# Exploring substitutions in a minibinder against an EssD-like protein

The target is a bacterial Type VII secretion system protein EssD-like domain-containing protein.

Target sequence: MVHNGYTRGSHFDEKGKLKPNQSYKAGKNQYDYTTDAQGRLKTAKADKLKMSGEDRLPHKKSTPGKLKGDHAGHLIGDRFGGSPDYDNLVSQTSKVNLSEFKKLENQWAKALDGVPPKDVKVNIKVNYPDAVSKRPSSFDVRYTIDGKPYRQVLTN

Starting binder sequence: GFTPEQVEEALIKLAEEKGVDEDEAQDRFERMVDKQDYAGNEPDQFEIDSSFEDQLREAFSASDELKALAEALIEYLKSQ

In silico complex, binder last:
Amino acid sequence: MVHNGYTRGSHFDEKGKLKPNQSYKAGKNQYDYTTDAQGRLKTAKADKLKMSGEDRLPHKKSTPGKLKGDHAGHLIGDRFGGSPDYDNLVSQTSKVNLSEFKKLENQWAKALDGVPPKDVKVNIKVNYPDAVSKRPSSFDVRYTIDGKPYRQVLTN
Amino acid sequence: GFTPEQVEEALIKLAEEKGVDEDEAQDRFERMVDKQDYAGNEPDQFEIDSSFEDQLREAFSASDELKALAEALIEYLKSQ
Repeated sequence: MVHNGYTRGSHFDEKGKLKPNQSYKAGKNQYDYTTDAQGRLKTAKADKLKMSGEDRLPHKKSTPGKLKGDHAGHLIGDRFGGSPDYDNLVSQTSKVNLSEFKKLENQWAKALDGVPPKDVKVNIKVNYPDAVSKRPSSFDVRYTIDGKPYRQVLTN
Repeated sequence: GFTPEQVEEALIKLAEEKGVDEDEAQDRFERMVDKQDYAGNEPDQFEIDSSFEDQLREAFSASDELKALAEALIEYLKSQ
């Protein structure tokens, strides 16, 4: 089935929800994701983060557990070729989306745009407050820039 | 200065008061924030200067109602 100009992967069920306990690749740069036993996004990983080089794509807005004022935020940003579909989107507060993730993404983009360009690896773990909630409680963001490790936890 | 989430809070309140689509206002502001990221330093806060005003007006340039919303936001933020 074609949706938003591409075929959805088998990690979506017939209702368009993520299947539980999946490992899949998504987005233009084919980053790696997992889902938990509840079918919720669990991890997003870029072994080699890359700039997209293309115009920003419209993205889906109806992320699970979204509260009024929340954003549908990318785990791996559109500027890096992250998918605009629910296989890469979670409900985030405006502070997390517009400020905290944005600062990290700017740091990564600056490193990738350096002379010479630096290698960036990203591992994001999505935490939830319990087994039934669909809205993340925090993001544990671990990354390296030219092998040097960094970590930041973003409270949602 | 104002954090992006502070600016957005004011924007959405003004959009509601003016009957402007809040989702569209949020989307346009998010796109503006996304474009700020390659100037060498990402802002933790916006200063309400001519650069900010120009960027906001551009992001909200698609209709007279969006333009009016942008002007109301600028006026509000300057009054704080």

Every structure and every effect on binding described here is a computer prediction, not a measurement.

## Design 1: Q26Y

What happens when tyrosine replaces Q26 in the binder's second helix?

Result: Q26Y is predicted to be severely damaging. The glutamine rests against target H71 and hydrogen bonds to it. With tyrosine, the binder cannot be placed reliably, perhaps because the ring is too bulky for the site.

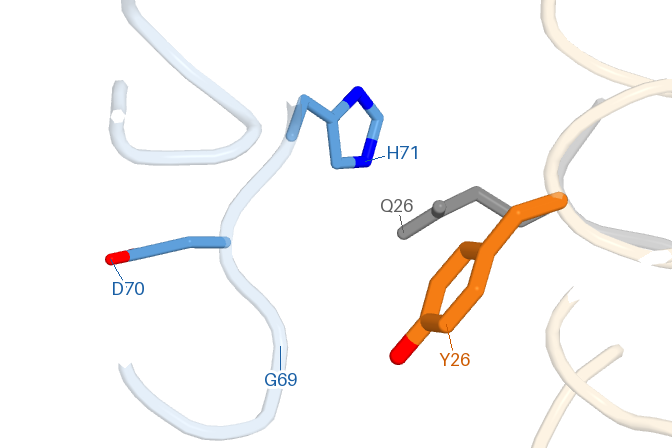
Q26Y beside target G69, D70 and H71, with the old side chain in gray, the new one in orange and target residues in blue. Throughout, dashed lines are the polar contacts of just the one model drawn; the text counts only contacts that most of the models share.

## Design 2: P43A

How does alanine compare with proline at binder loop position 43?

Result: The predicted effect is positive, and this design becomes the parent, the base for further substitutions. Neither residue touches the target consistently here, so the contacts do not explain the gain.

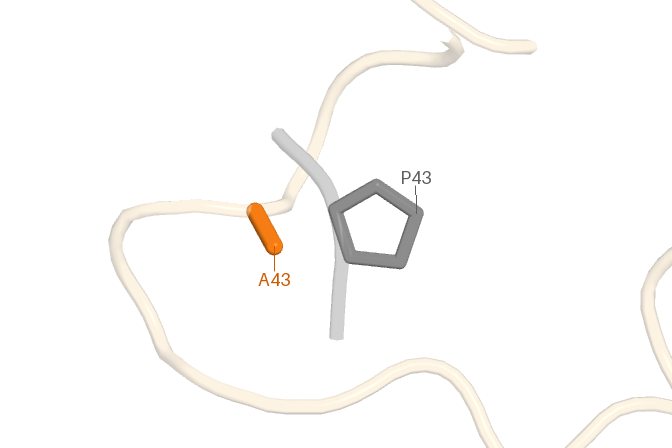
P43A, with no target residue near enough to draw.

## Design 3: E30D

Does shortening the acidic E30 in helix 2 matter?

Result: E30D is predicted to bind much worse. The glutamate forms salt bridges with target R56 and K61, hydrogen bonds to N97 and lies against L98. Aspartate keeps most of this but trades target K61 for K102, while binder D34 ends up near the like charge of target E105. The glutamate's reach may help align the helix.

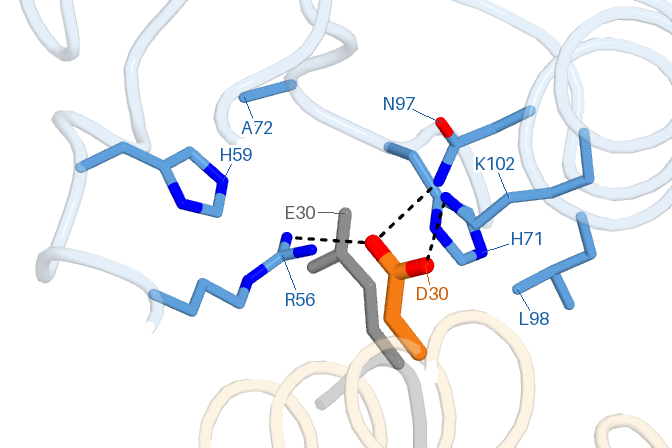
E30D among target residues including R56, N97, L98 and K102.

## Design 4: E8N

What if E8 in helix 1 becomes a shorter, neutral asparagine?

Result: This substitution is predicted to diminish binding. Asparagine retains the hydrogen bond to target H71 and the contact with L98, but drops the bond to S94. Binder F29 also loses its contact with target L98. An amide may be a poorer hydrogen bond acceptor here than a carboxylate.

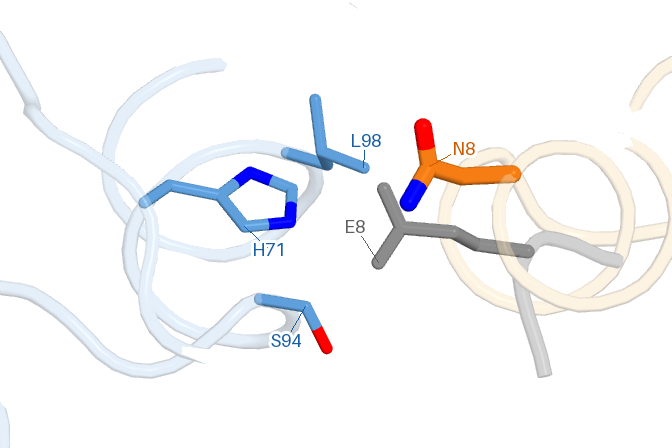
E8N with target H71, S94 and L98.

## Design 5: Q36Y

How does tyrosine fare in place of Q36 in helix 2?

Result: The design is inferior by the score. Q36 makes a backbone hydrogen bond to target K102, whereas tyrosine finds no lasting partner. The salt bridge from binder D44 to target K103 also disappears, suggesting that this end of the interface is disturbed.

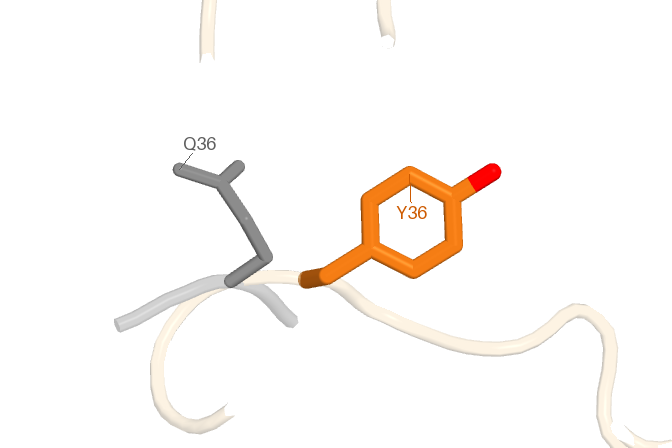
Q36Y, with no target residue within drawing range.

## Design 6: F29L

What comes of exchanging the aromatic F29 in helix 2 for leucine?

Result: The predicted effect is strongly negative. Phenylalanine sits against target L98, a hydrophobic spot on a largely polar surface, and leucine only grazes it. Binder E30 also loses its contacts with target L98 and K61. Leucine, though hydrophobic, appears too small for the job.

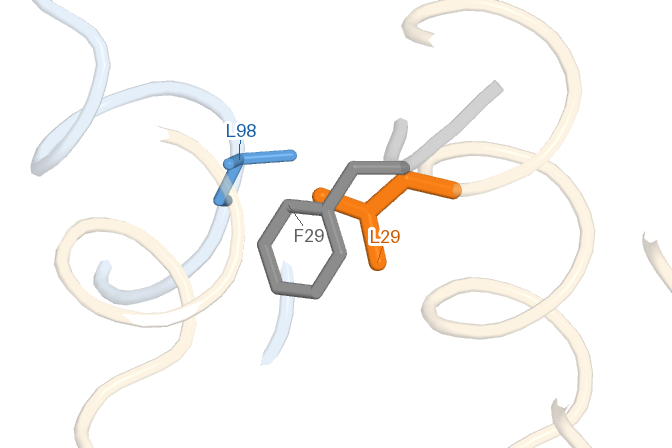
F29L next to target L98.

## Design 7: E30M

What does an uncharged methionine do at position 30 in helix 2?

Result: E30M is predicted to diminish binding sharply. Methionine lies against target H71 and L98 but gives up the salt bridges to R56 and K61 and the hydrogen bond to N97. Together with E30D, this suggests that the position needs both charge and length.

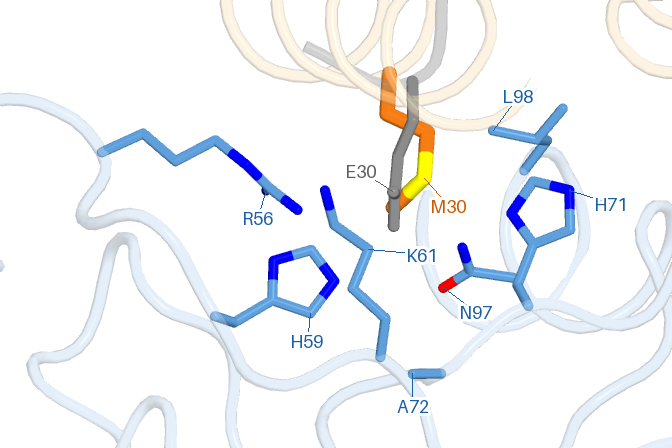
E30M among target residues including R56, K61, H71, N97 and L98.

## Design 8: P4A

Does alanine in place of P4, early in helix 1, make a difference?

Result: P4A is predicted to bind worse. Both residues touch target L98, so the contacts leave the loss unexplained. Proline often suits the first turn of a helix, which could be its role here.

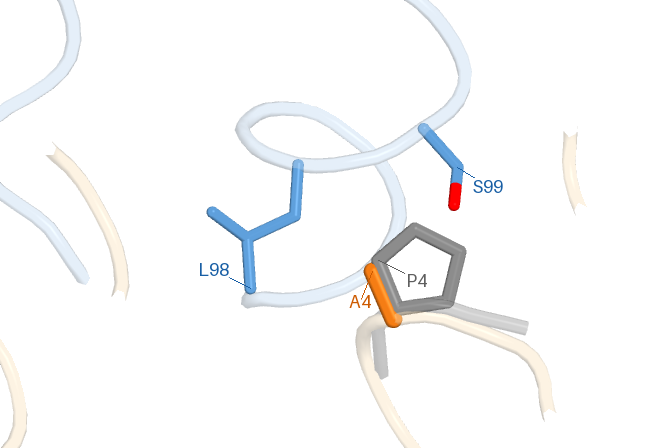
P4A with target L98 and S99.

## Design 9: E5S

What follows from trimming E5 in helix 1 to serine?

Result: The predicted effect is negative. Glutamate lies along target S94 and K95 and hydrogen bonds to S99. Serine instead bonds to S94 and the backbone of K95, and binder E30 loses its salt bridge to target K61. The new bonds apparently do not repay the lost packing.

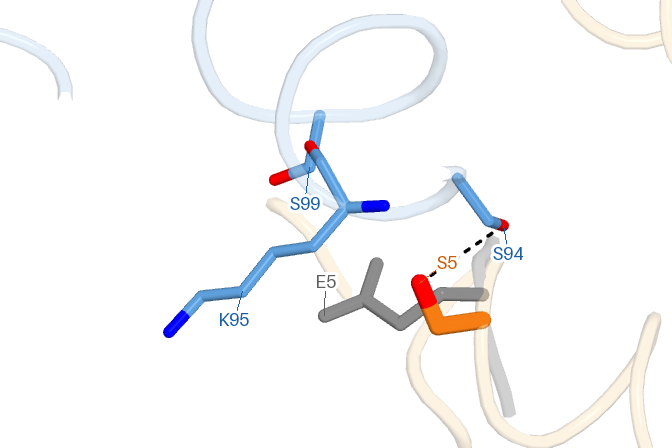
E5S beside target S94, K95 and S99.

## Design 10: F29K

How does the binder respond to lysine at position 29 in helix 2?

Result: F29K is far inferior by the score. The ring that covered target L98 is gone, and no dependable bound structure emerges. A positive charge is probably a poor match for that leucine and its lysine-rich surroundings.

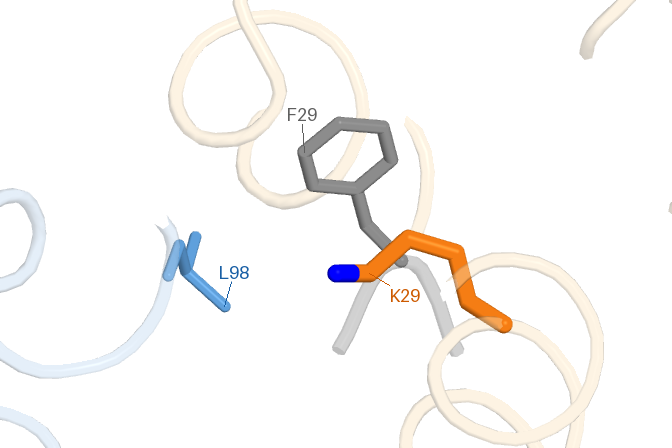
F29K with target L98.

## Design 11: T3H

What is the effect of histidine at T3, in the binder's N-terminal loop?

Result: T3H is predicted to be tolerated, with essentially no change, and is not carried forward. Neither side chain has a persistent partner on the target, which fits a neutral outcome.

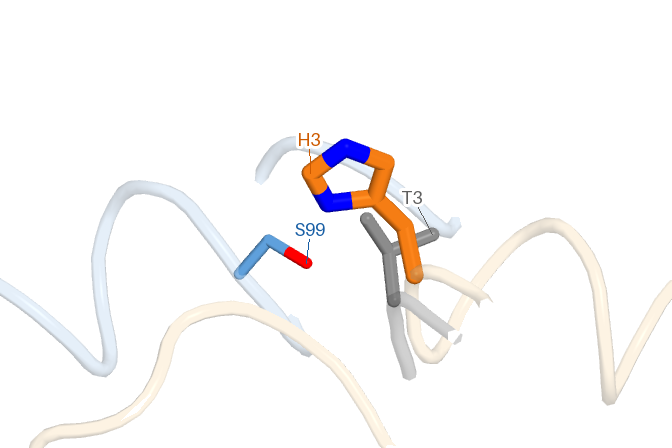
T3H near target S99.

## Design 12: Y38R

What if arginine takes the place of Y38 in helix 2?

Result: Y38R is predicted to boost binding and joins P43A in the parent. The tyrosine offered only a backbone hydrogen bond to target N106. Arginine forms a salt bridge with target D78, hydrogen bonds to the backbone of E54 and lies against R56 and R79. These gains seem to outweigh both the like charge of R56 and the loss of backbone bonds from binder V33 and D34 to target K102.

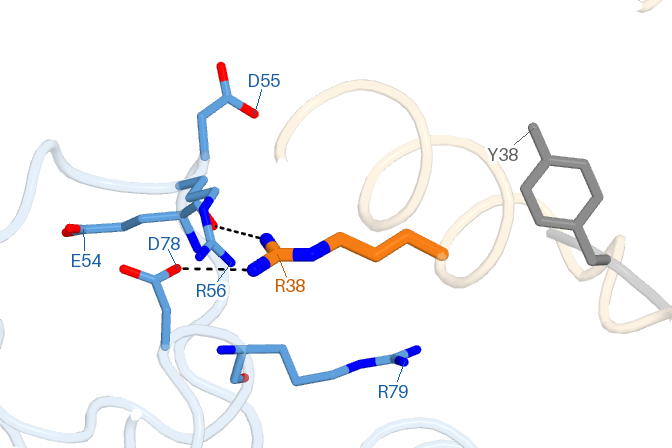
Y38R with target E54, D55, R56, D78 and R79, the old binder overlaid on the new pose.

## Design 13: E5P

How does proline perform at position 5 in helix 1?

Result: The design is level with the parent by the score, so E5 stays. Proline loses the hydrogen bond to target S99 but nestles against K95 and S99. Since serine lacked such packing and fared worse, surface contact may count for more here than charge.

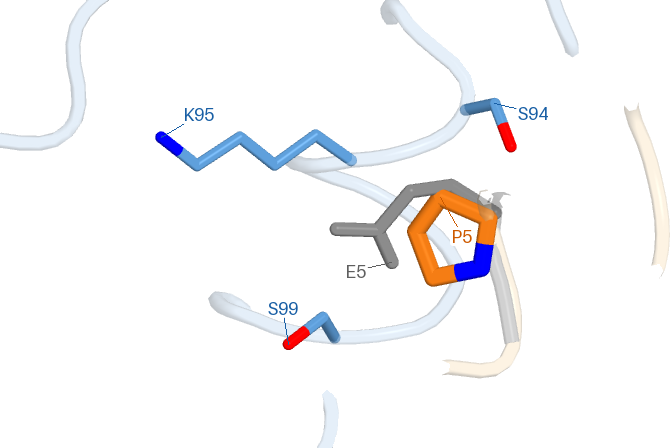
E5P alongside target S94, K95 and S99.

## Design 14: R38S

What happens when R38 in helix 2 is cut back to serine?

Result: R38S is predicted to be highly damaging. The contacts with target E54, R56, D78 and R79 give way to a faint brush with N106. Binder D34 also loses its packing against target R56 and its salt bridge to K102. Serine seems to lack both the reach and the charge for this site.

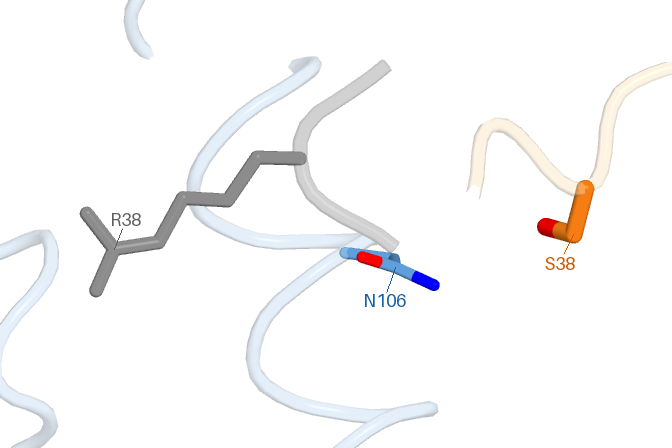
R38S with target N106, the old binder superimposed on the new pose.

## Design 15: E8D

Does it matter if E8 in helix 1 is shortened but stays acidic?

Result: E8D is predicted to be advantageous and enters the parent beside P43A and Y38R. Aspartate keeps the hydrogen bonds to target H71 and S94 and the contact with L98, and adds packing against S94. Elsewhere, binder E16 and E22 gain salt bridges to target K68, and binder D23 gains one to target K66, although binder E30 and D34 let go of target L98 and K102, respectively. The similarly sized asparagine fared worse, so the benefit probably needs the charge as well as the shorter side chain.

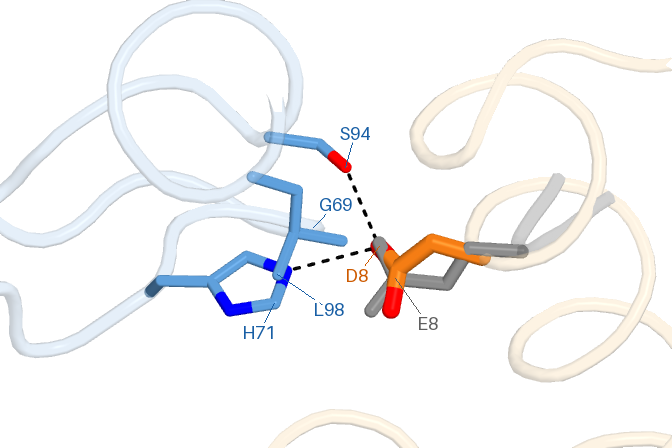
E8D with target G69, H71, S94 and L98.

## Design 16: Q26R

How does arginine compare with Q26 in helix 2?

Result: This design is predicted to bind worse. Arginine still engages target H71, but loses the glutamine's hydrogen bonds to the backbone of G69 and D70 and brings a positive charge near K66. The salt bridges to target K68 vanish too. As with tyrosine, a larger residue seems to fit poorly, here with repulsion added.

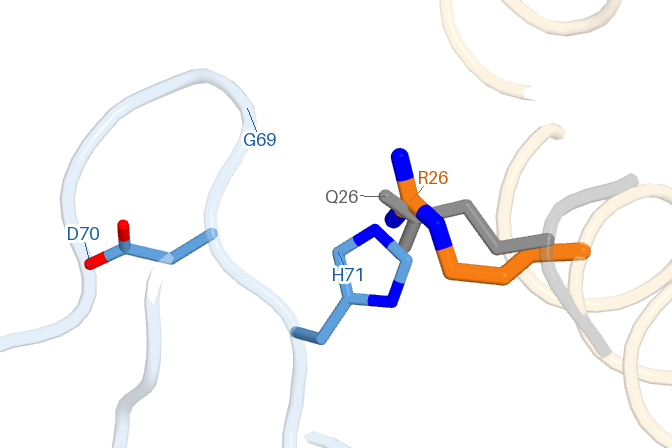
Q26R beside target G69, D70 and H71.

## Design 17: R38Q

What does glutamine, polar but neutral, do at position 38 in helix 2?

Result: R38Q is far inferior by the score. Glutamine only skims target R79, without the arginine's salt bridge to D78 or its bond to the E54 backbone. Binder D34 also stops packing against target R56. Polarity alone appears insufficient.

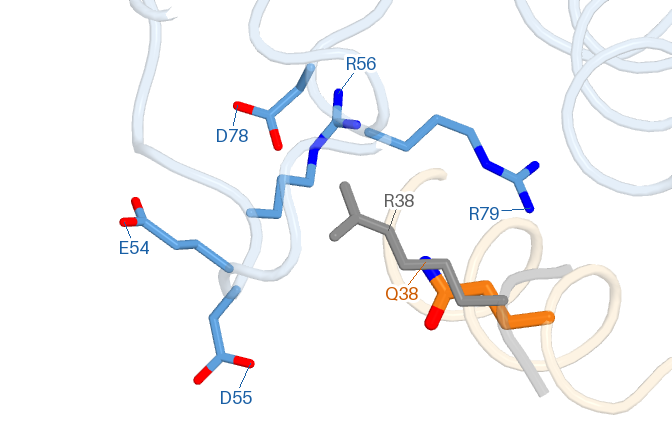
R38Q facing target E54, D55, R56, D78 and R79.

## Design 18: D34S

What changes when serine replaces D34 in helix 2?

Result: The predicted effect is negative. Aspartate presses against target R56 and forms a salt bridge with it, while serine hardly reaches it. Binder E30 gains contact with target H71 but no longer packs against R56. An acid here likely helps hold that arginine.

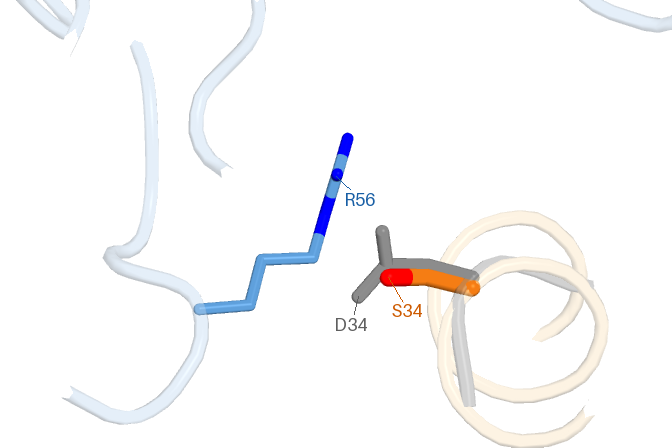
D34S next to target R56.

## Design 19: R38N

How does asparagine fare at position 38 in helix 2?

Result: R38N is predicted to diminish binding greatly. Asparagine hydrogen bonds to target R79 but forfeits the contacts with E54, R56 and D78. Like serine and glutamine, it points to a need for arginine's length, its charge or both.

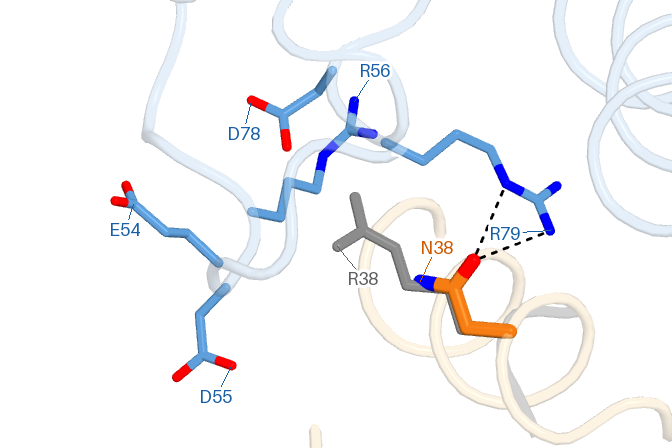
R38N with target E54, D55, R56, D78 and R79.

## The best design: E8D/Y38R/P43A

The best design carries E8D/Y38R/P43A. It is predicted to bind far better than the starting binder, and its interface is modelled with confidence.

Final sequence: GFTPEQVDEALIKLAEEKGVDEDEAQDRFERMVDKQDRAGNEADQFEIDSSFEDQLREAFSASDELKALAEALIEYLKSQ

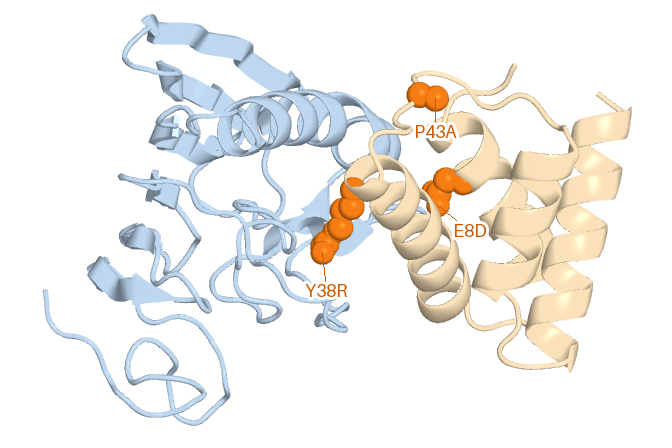
The whole final complex, with the target in pale blue, the binder in pale orange and the side chains of E8D/Y38R/P43A as orange spheres.

## What this target wants from a binder

The predictions favor a mostly acidic binder face against the target's lysines and arginines. On the binder, they prefer a full-length glutamate at 30 for target R56 and N97, an aspartate at 34 for target R56, and a short acid at 8 for target H71 and S94. The exception is binder position 38, where arginine reaches target D78 and outperforms every alternative tried.

Around target L98, the favored binder residues are a large aromatic at 29 and proline at 4. Glutamine at binder position 26 suits target G69, D70 and H71. Binder position 5 accepts glutamate or proline, both of which pack against target K95. Alanine is preferred to proline at 43, for reasons that remain unclear.

The predictions argue against tyrosine at binder positions 26 and 36, positive charge at 26 or 29, and neutralizing the acids at 8, 30 or 34. They also disfavor serine at 5 and, strongly, smaller side chains at 29, 30 and 38.